# Side-chain substitutions in a minibinder against a Cellulophaga YegP family protein

The target is a YegP family protein from Cellulophaga.

Target sequence: MIKFQIKQGHTYSFKLKSDKGYTLLKSVNFESKEELNQIANNLNNILQERARFERKTNHNGDFTFSLKDENGKILGNSKKYSSEAGMENGIKNLKKTIDFNDYNNTL

Starting binder sequence: HPPQQISEAEKARLLAEVQAEKAELRAYFQQRMAQQGLSEEDKKQIVFMKDYYQDVYDILIKRIEAGESPQLTPEDQAILAEYQREKAAQ

In silico complex, binder last:
Amino acid sequence: MIKFQIKQGHTYSFKLKSDKGYTLLKSVNFESKEELNQIANNLNNILQERARFERKTNHNGDFTFSLKDENGKILGNSKKYSSEAGMENGIKNLKKTIDFNDYNNTL
Amino acid sequence: HPPQQISEAEKARLLAEVQAEKAELRAYFQQRMAQQGLSEEDKKQIVFMKDYYQDVYDILIKRIEAGESPQLTPEDQAILAEYQREKAAQ
């Protein structure tokens, strides 16, 4: 499920939530609504591709992932996970539950 | 089996309890943000984890406001247990 928080002032962003409502990914800030809309319109395709998920560890040894566009630009970042299995389950849940109708109705 | 409706008095009591838990969560993460030596990535994750744990309480509040049972799902319980373990490790 996509939930948009239109930022006051000058930037736009989105969150991706599981079907139960837990935030799994927060987007970077975008300077234009048009860029955000283009990403949102293509988001289901982006999320189905394994190559769009960059898996990594942070300096504390926690597992995280980033979502990337086809050029490698970071679109958003995950919460931390304490295990690789937890992170992979988060990616699975993210791929499973996207509601583009909420995106259109919210904007 | 449809959810049982709770009385208005019980609803008010449960909402007060969940709001108190949210306030404690907010206070804990405010203390985490005040720690020295945090990288920008650390700060982003502290805020993200606060929002992640707060989602459980916000979902509960919506159920209680709708008059539904406030029972936590197993996933809700696992998330809050993670939060309690994080607090205990500090």
């Amino acid at each position: 499920m996509i939930k948009f928080q239109i930022k006051q002032g000058h930037t736009y962003s989105f969150k991706l939530k599981s079907d139960k409502g837990y935030t799994l990914l927060k987007s970077v800030n975008f300077e234009s609504k048009e860029e955000l809309n283009q990403i949102a319109n293509n988001l289901n395709n982006i999320l189905q591709e394994r190559a769009r998920f960059e898996r990594k560890t942070n300096h504390n040894g926690d597992f995280t992932f980033s979502l990337k566009d086809e050029n490698g630009k970071i679109l958003g970042n995950s919460k931390k996970y304490s295990s690789e299995a937890g992170m992979e389950n988060g990616i699975k849940n993210l791929k499973k539950t996207i509601d583009f109708n909420d995106y259109n109705n919210t904007l | 089996h449809p959810p049982q409706q709770i009385s208005e008095a019980e609803k008010a009591r449960l909402l007060a309890e969940v709001q108190a838990e949210k306030a404690e969560l907010r206070a804990y993460f405010q203390q985490r943000m005040a720690q020295q030596g945090l990288s920008e990535e650390d700060k982003k994750q502290i805020v993200f984890m606060k929002d992640y744990y707060q989602d459980v309480y916000d979902i509960l509040i919506k159920r209680i406001e709708a008059g539904e049972s406030p029972q936590l799902t197993p996933e809700d319980q696992a998330i809050l247990a993670e939060y309690q373990r994080e607090k205990a490790a500090q």

Every structure and effect described here is computed, and none is measured.

## Q45E

The predicted effect of Q45E is strongly unfavorable for binding. In the starting design, binder Gln45 on helix 2 hydrogen-bonds to the backbone of target Ser78 and Lys80. With glutamate, the model finds no reliable placement for the binder. Glutamate has nearly the same shape but cannot donate a hydrogen bond, which may be what this stretch of backbone needs.

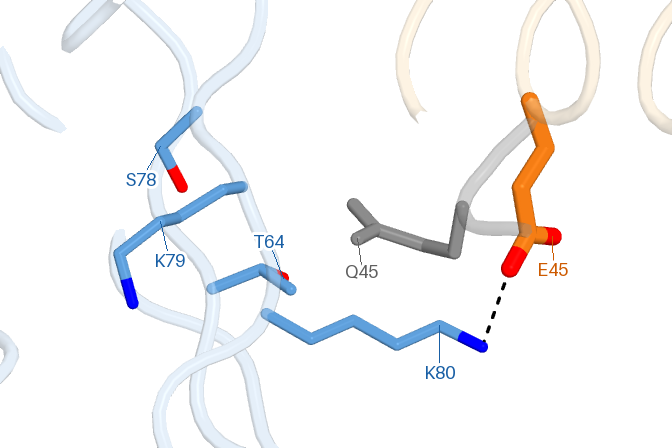
Q45E beside target Thr64, Ser78, Lys79 and Lys80, with the old side chain in gray, the new one in orange and target residues in blue. The close-ups each come from a single predicted structure, whose polar contacts are dashed; the discussion ignores those that don't recur across predictions.

## M49A

For the M49A variant, binding probably deteriorates sharply. Binder Met49, one turn further along helix 2, lies against target Lys79 and Lys80, whereas the alanine design has no dependable docked arrangement. Lysine has a long hydrocarbon stem below its charge, and a lone methyl group is presumably too short to cover those stems.

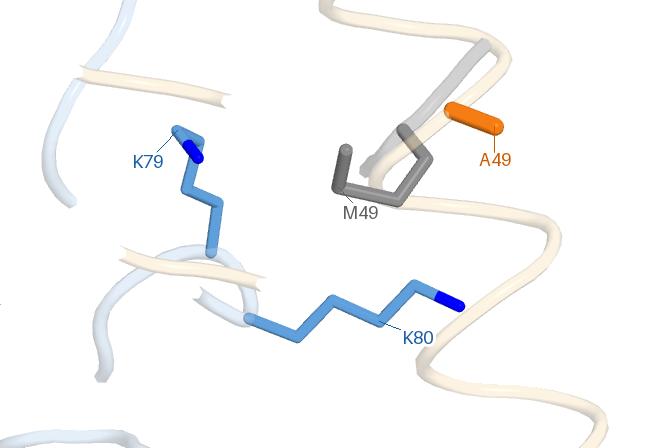
M49A laid onto the earlier design's pose, with target Lys79 and Lys80.

## V47D

V47D brings a predicted gain in complex formation. Binder Val47 on helix 2 only grazes target Lys26, while aspartate forms a salt bridge with it. Binder Met49 loses its contact with target Lys80, but the new charge pair seems to outweigh that. This design becomes the parent sequence.

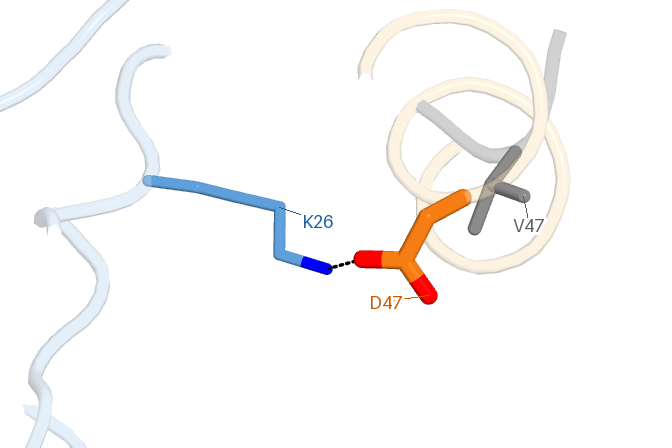
V47D next to target Lys26.

## R26K

Should the binder carry R26K, its affinity is expected to hold steady. This is the binder's own position 26, on helix 1, where neither arginine nor lysine makes a lasting contact with the target. The substitution also keeps the positive charge, so little changes. The parent sequence retains Arg26.

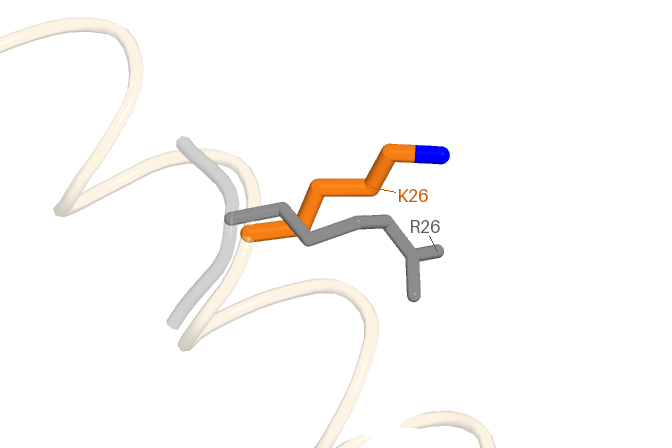
R26K, with no target residue close enough to be drawn.

## D76E

D76E appears beneficial to binding in the prediction. Binder Asp76 on helix 3 hydrogen-bonds to target Tyr22, but the longer glutamate has no persistent target contact. Neighboring binder Glu75 takes over the hydrogen bond, and binder Ile59 slips off the tyrosine ring. Glu75 may be the better-placed partner, although the contacts do not clearly explain the gain. The parent sequence now carries V47D+D76E.

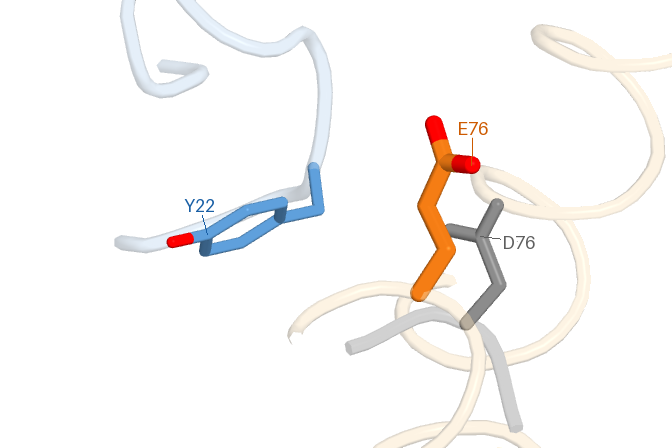
D76E near target Tyr22.

## E75K

With E75K, the complex is probably looser than with the parent sequence. Binder Glu75 on helix 3 both rests against target Tyr22 and hydrogen-bonds to it, and lysine keeps only the packing. It also puts a positive charge near target Lys20, so repulsion could add to the cost. Glu75 stays.

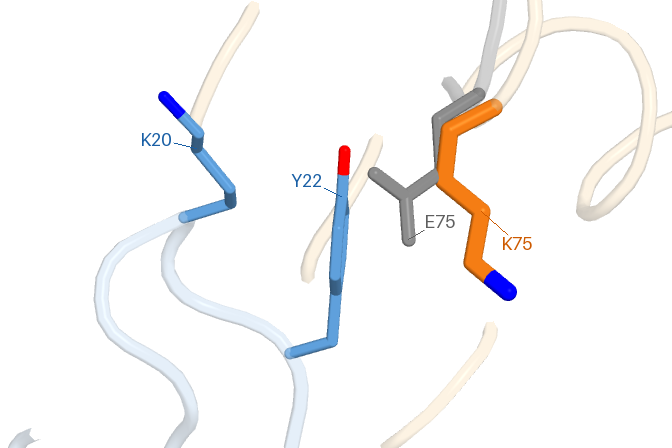
E75K with target Lys20 and Tyr22.

## F48S

The modelled effect of F48S on binding is heavily unfavorable. Binder Phe48 on helix 2 spreads across target Thr23, Leu24, Leu25, Lys26, Ser78 and Lys79. With serine, no trustworthy complex emerges. A small polar side chain probably leaves this patch without the nonpolar cover it needs, and the substitution is dropped.

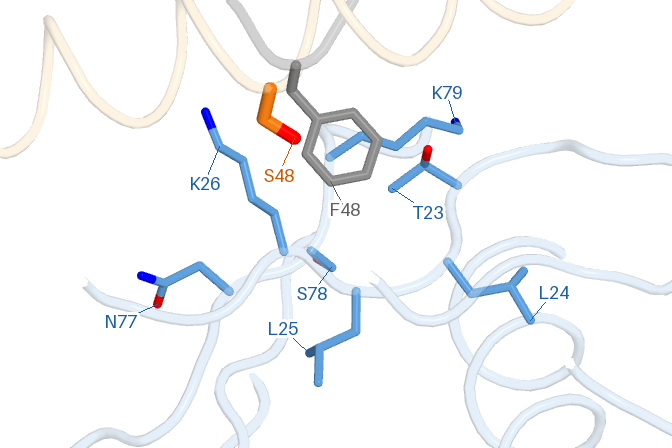
F48S with target Thr23, Leu24, Leu25, Lys26, Asn77, Ser78 and Lys79.

## E75Y

For the E75Y design, predicted binding deteriorates substantially. Tyrosine at binder position 75 still touches target Tyr22 but gives up the glutamate's hydrogen bond. Binder Glu76 picks up that bond, and binder Val56 and Ile59 come into contact with the ring. These additions leave the large loss unexplained, though a bulky aromatic group may fit poorly beside the target loop. The parent sequence is unchanged.

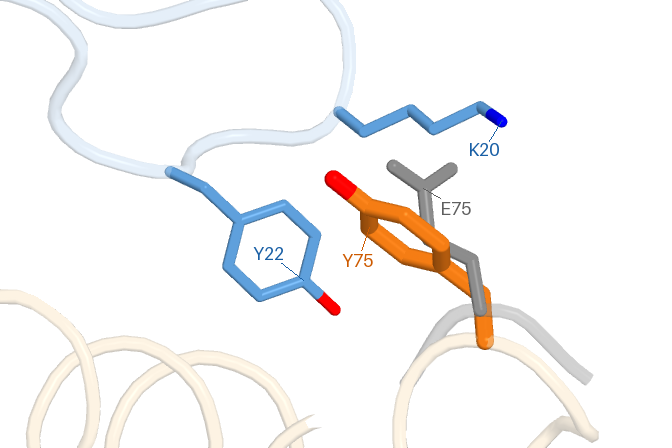
E75Y beside target Lys20 and Tyr22.

## Q45S

Q45S results in a large computed loss of binding. In the parent sequence, binder Gln45 hydrogen-bonds to the backbone of target Ser78 and Lys80 and leans on Lys79 and Lys80. Serine merely brushes Lys80, and renewed contact between binder Ile59 and target Tyr22 does not compensate. Taken with Q45E, this suggests that the site favors both the reach and the neutral amide of glutamine, which is retained.

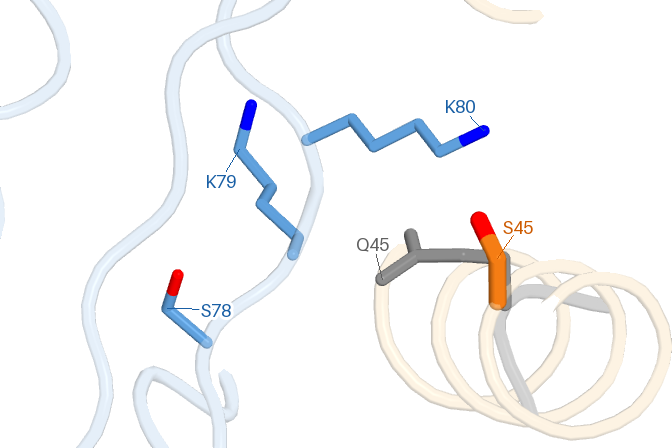
Q45S with target Ser78, Lys79 and Lys80.

## F48V

Should the binder carry F48V, its predicted affinity rises. The broad footprint of Phe48, covering target Thr23 through Lys26 plus Ser78 and Lys79, shrinks to Lys79 alone. Binder Gln45 also loses its backbone hydrogen bonds and its contact with Lys79. In exchange, binder Glu41 forms a salt bridge with target Lys56, binder Met49 regains target Lys80, and binder Asp51 meets target Thr23.

A plausible reading is that the smaller side chain lets helix 2 settle differently, while still offering the nonpolar surface that serine lacks. The parent sequence becomes V47D+F48V+D76E.

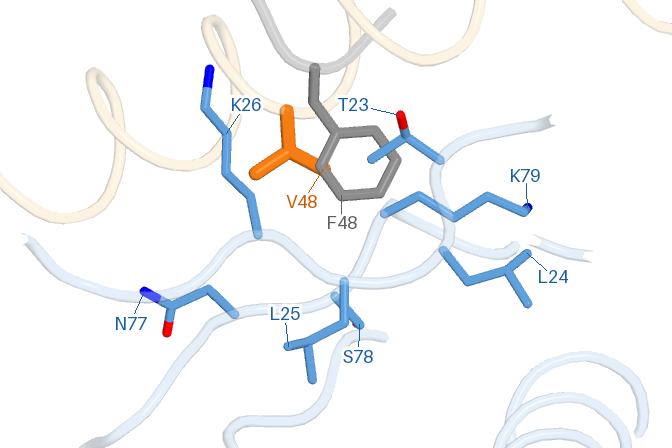
F48V with target Thr23, Leu24, Leu25, Lys26, Asn77, Ser78 and Lys79.

## D47Y

D47Y looks detrimental to binding in the model. Binder Asp47 sits against target Lys26 and forms a salt bridge with it, while tyrosine makes only glancing contact. Valine and tyrosine both fall short of aspartate here, which points to the negative charge as the useful feature. Asp47 is kept.

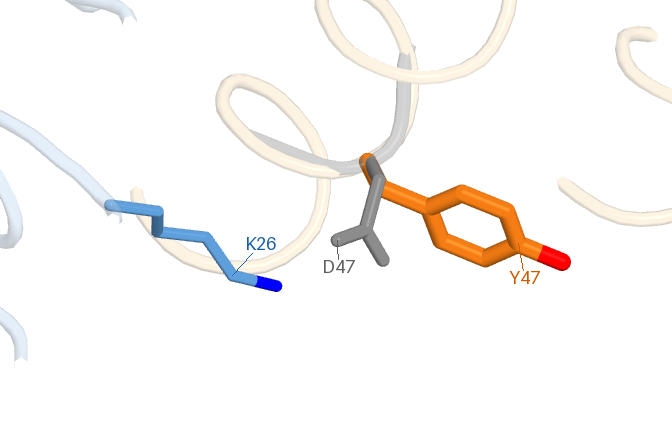
D47Y next to target Lys26.

## E75D

E75D is probably indistinguishable from the parent sequence in affinity. In this parent, binder Glu75 touches target Tyr22 without hydrogen-bonding to it. Aspartate keeps that contact and adds packing and a salt bridge with target Lys20. An exposed charge pair can be worth little because both partners are already well solvated, which may be the case here. The substitution is not carried forward.

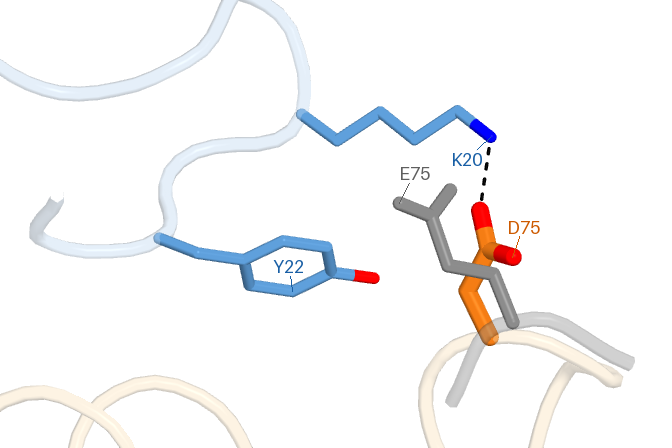
E75D with target Lys20 and Tyr22.

## D55Y

The predicted effect of D55Y is severely unfavorable for binding. Binder Asp55 on helix 2 forms a salt bridge with target Lys17, lies against Tyr22, and hydrogen-bonds to both the backbone and side chain of Thr23. The tyrosine design cannot be placed on the target with confidence. A large neutral ring is unlikely to reproduce a network built around a compact carboxylate, so Asp55 remains.

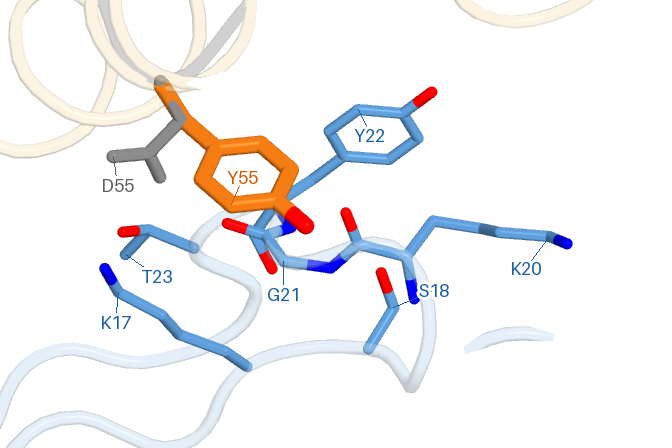
D55Y laid onto the earlier design's pose, with target Lys17, Ser18, Lys20, Gly21, Tyr22 and Thr23.

## E76L

For the E76L variant, binding probably persists about unchanged. Binder Glu76 hardly reaches target Tyr22, whereas leucine settles against it and binder Glu75 regains its hydrogen bond. Meanwhile, binder Val56 and Ile59 lose the tyrosine, and binder Asp51 loses target Thr23. The gains and losses seem to cancel, and the parent sequence keeps Glu76.

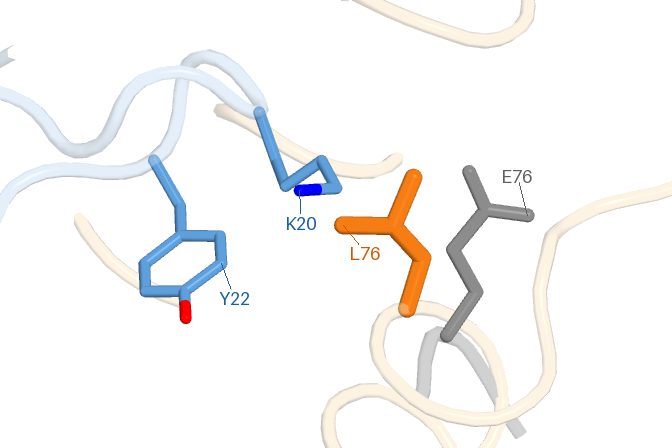
E76L near target Lys20 and Tyr22.

## I79W

I79W leads to a major predicted loss in complex formation. Binder Ile79 on helix 3 rests on target Tyr22, as does the tryptophan, but the surrounding contacts shift. Binder Gln45 gains a hydrogen bond to the target Ser78 backbone, binder Glu76 gains one to Tyr22, and binder Asp51 trades target Thr23 for Lys15. Binder Tyr52 comes off Tyr22, and the salt bridge from binder Glu41 to target Lys56 breaks. The large indole may be pushing helix 2 out of its preferred position. Ile79 stays.

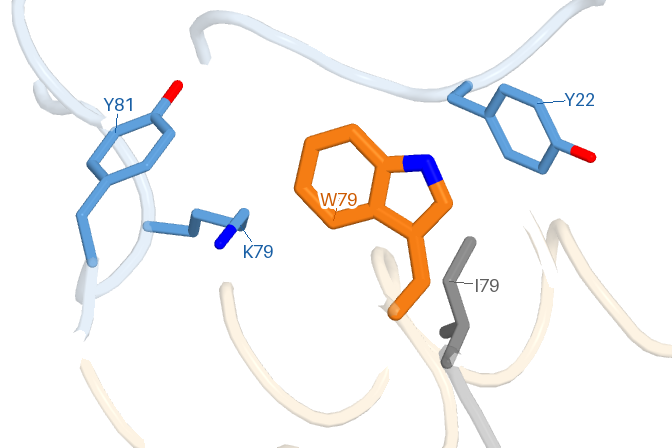
I79W with target Tyr22, Lys79 and Tyr81.

## E75L

If the binder carries E75L, its affinity is expected to stay about level. Leucine contacts target Tyr22 just as binder Glu75 does, so the negative charge seems dispensable in this parent. Lysine and tyrosine were tried while Glu75 still held a hydrogen bond, which may partly explain their poorer predictions. Glu75 is retained.

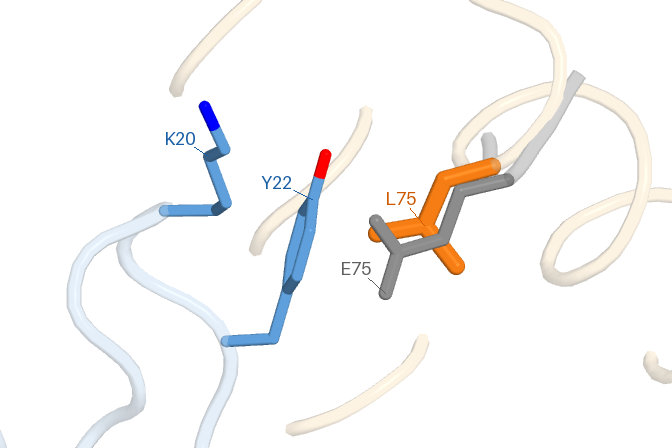
E75L beside target Lys20 and Tyr22.

## I59T

I59T appears inconsequential for predicted binding. Binder Ile59 on helix 2 covers target Gly21 and Tyr22, while threonine only skims Lys20 and Tyr22. Binder Glu76 gains a hydrogen bond to Tyr22. Either that offsets the lost packing, or this position contributes little to begin with. The parent sequence keeps Ile59.

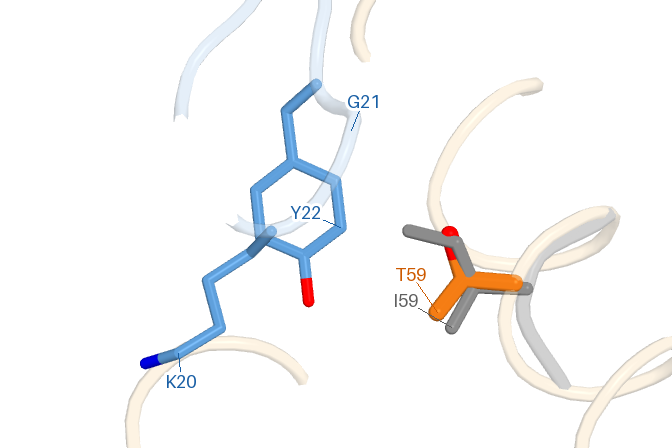
I59T with target Lys20, Gly21 and Tyr22.

## The resulting design

The best design overall carries V47D+F48V+D76E. It is predicted to bind far better than the starting design, and its interface is modelled with confidence.

Final binder sequence: HPPQQISEAEKARLLAEVQAEKAELRAYFQQRMAQQGLSEEDKKQIDVMKDYYQDVYDILIKRIEAGESPQLTPEEQAILAEYQREKAAQ

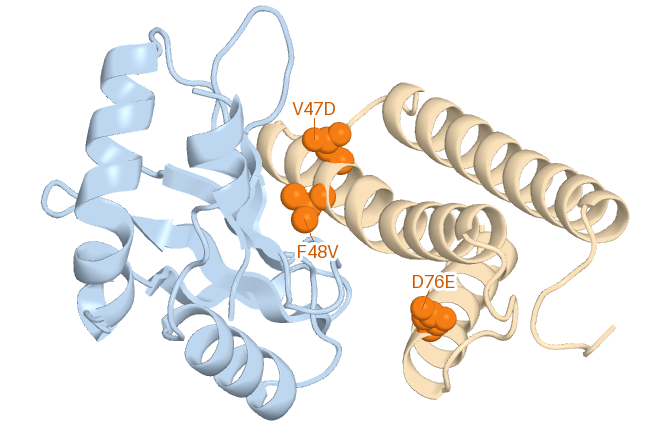
The whole final complex, with the target in pale blue, the binder in pale orange and the side chains that differ from the start as orange spheres.

## What this target wants from a binder

The predictions favor a binder whose helix 2 presents acidic side chains to the target's lysines. The clearest support is for binder Asp47, paired with target Lys26, and binder Asp55, which engages target Lys17 and Thr23. Binder Glu41, Asp51 and Glu86 add salt bridges to target Lys56, Lys15 and Lys26, and Lys80, respectively, though none is tested by substitution.

Against target Lys79 and Lys80, the preferred binder residues are glutamine at 45, a long nonpolar side chain such as methionine at 49, and a compact nonpolar one such as valine at 48. Positions 45 and 49 are tested only with Phe48 present, and Gln45 ends up simply packing against Lys80.

Target Tyr22 is surrounded by binder Tyr52, Asp55, Val56, Ile59, Glu75 and Ile79, and moderately sized side chains are favored at the positions varied there. Position 75 tolerates glutamate, aspartate or leucine, and 59 accepts threonine. At 76, glutamate is predicted to outperform aspartate, with leucine about level with glutamate.

The predictions argue against bulky aromatics at binder positions 47, 55, 75 and 79, lysine at 75, glutamate or serine at 45, serine at 48, and alanine at 49. They also show that an added contact need not improve a design, so each substitution is best judged by what happens across the whole interface.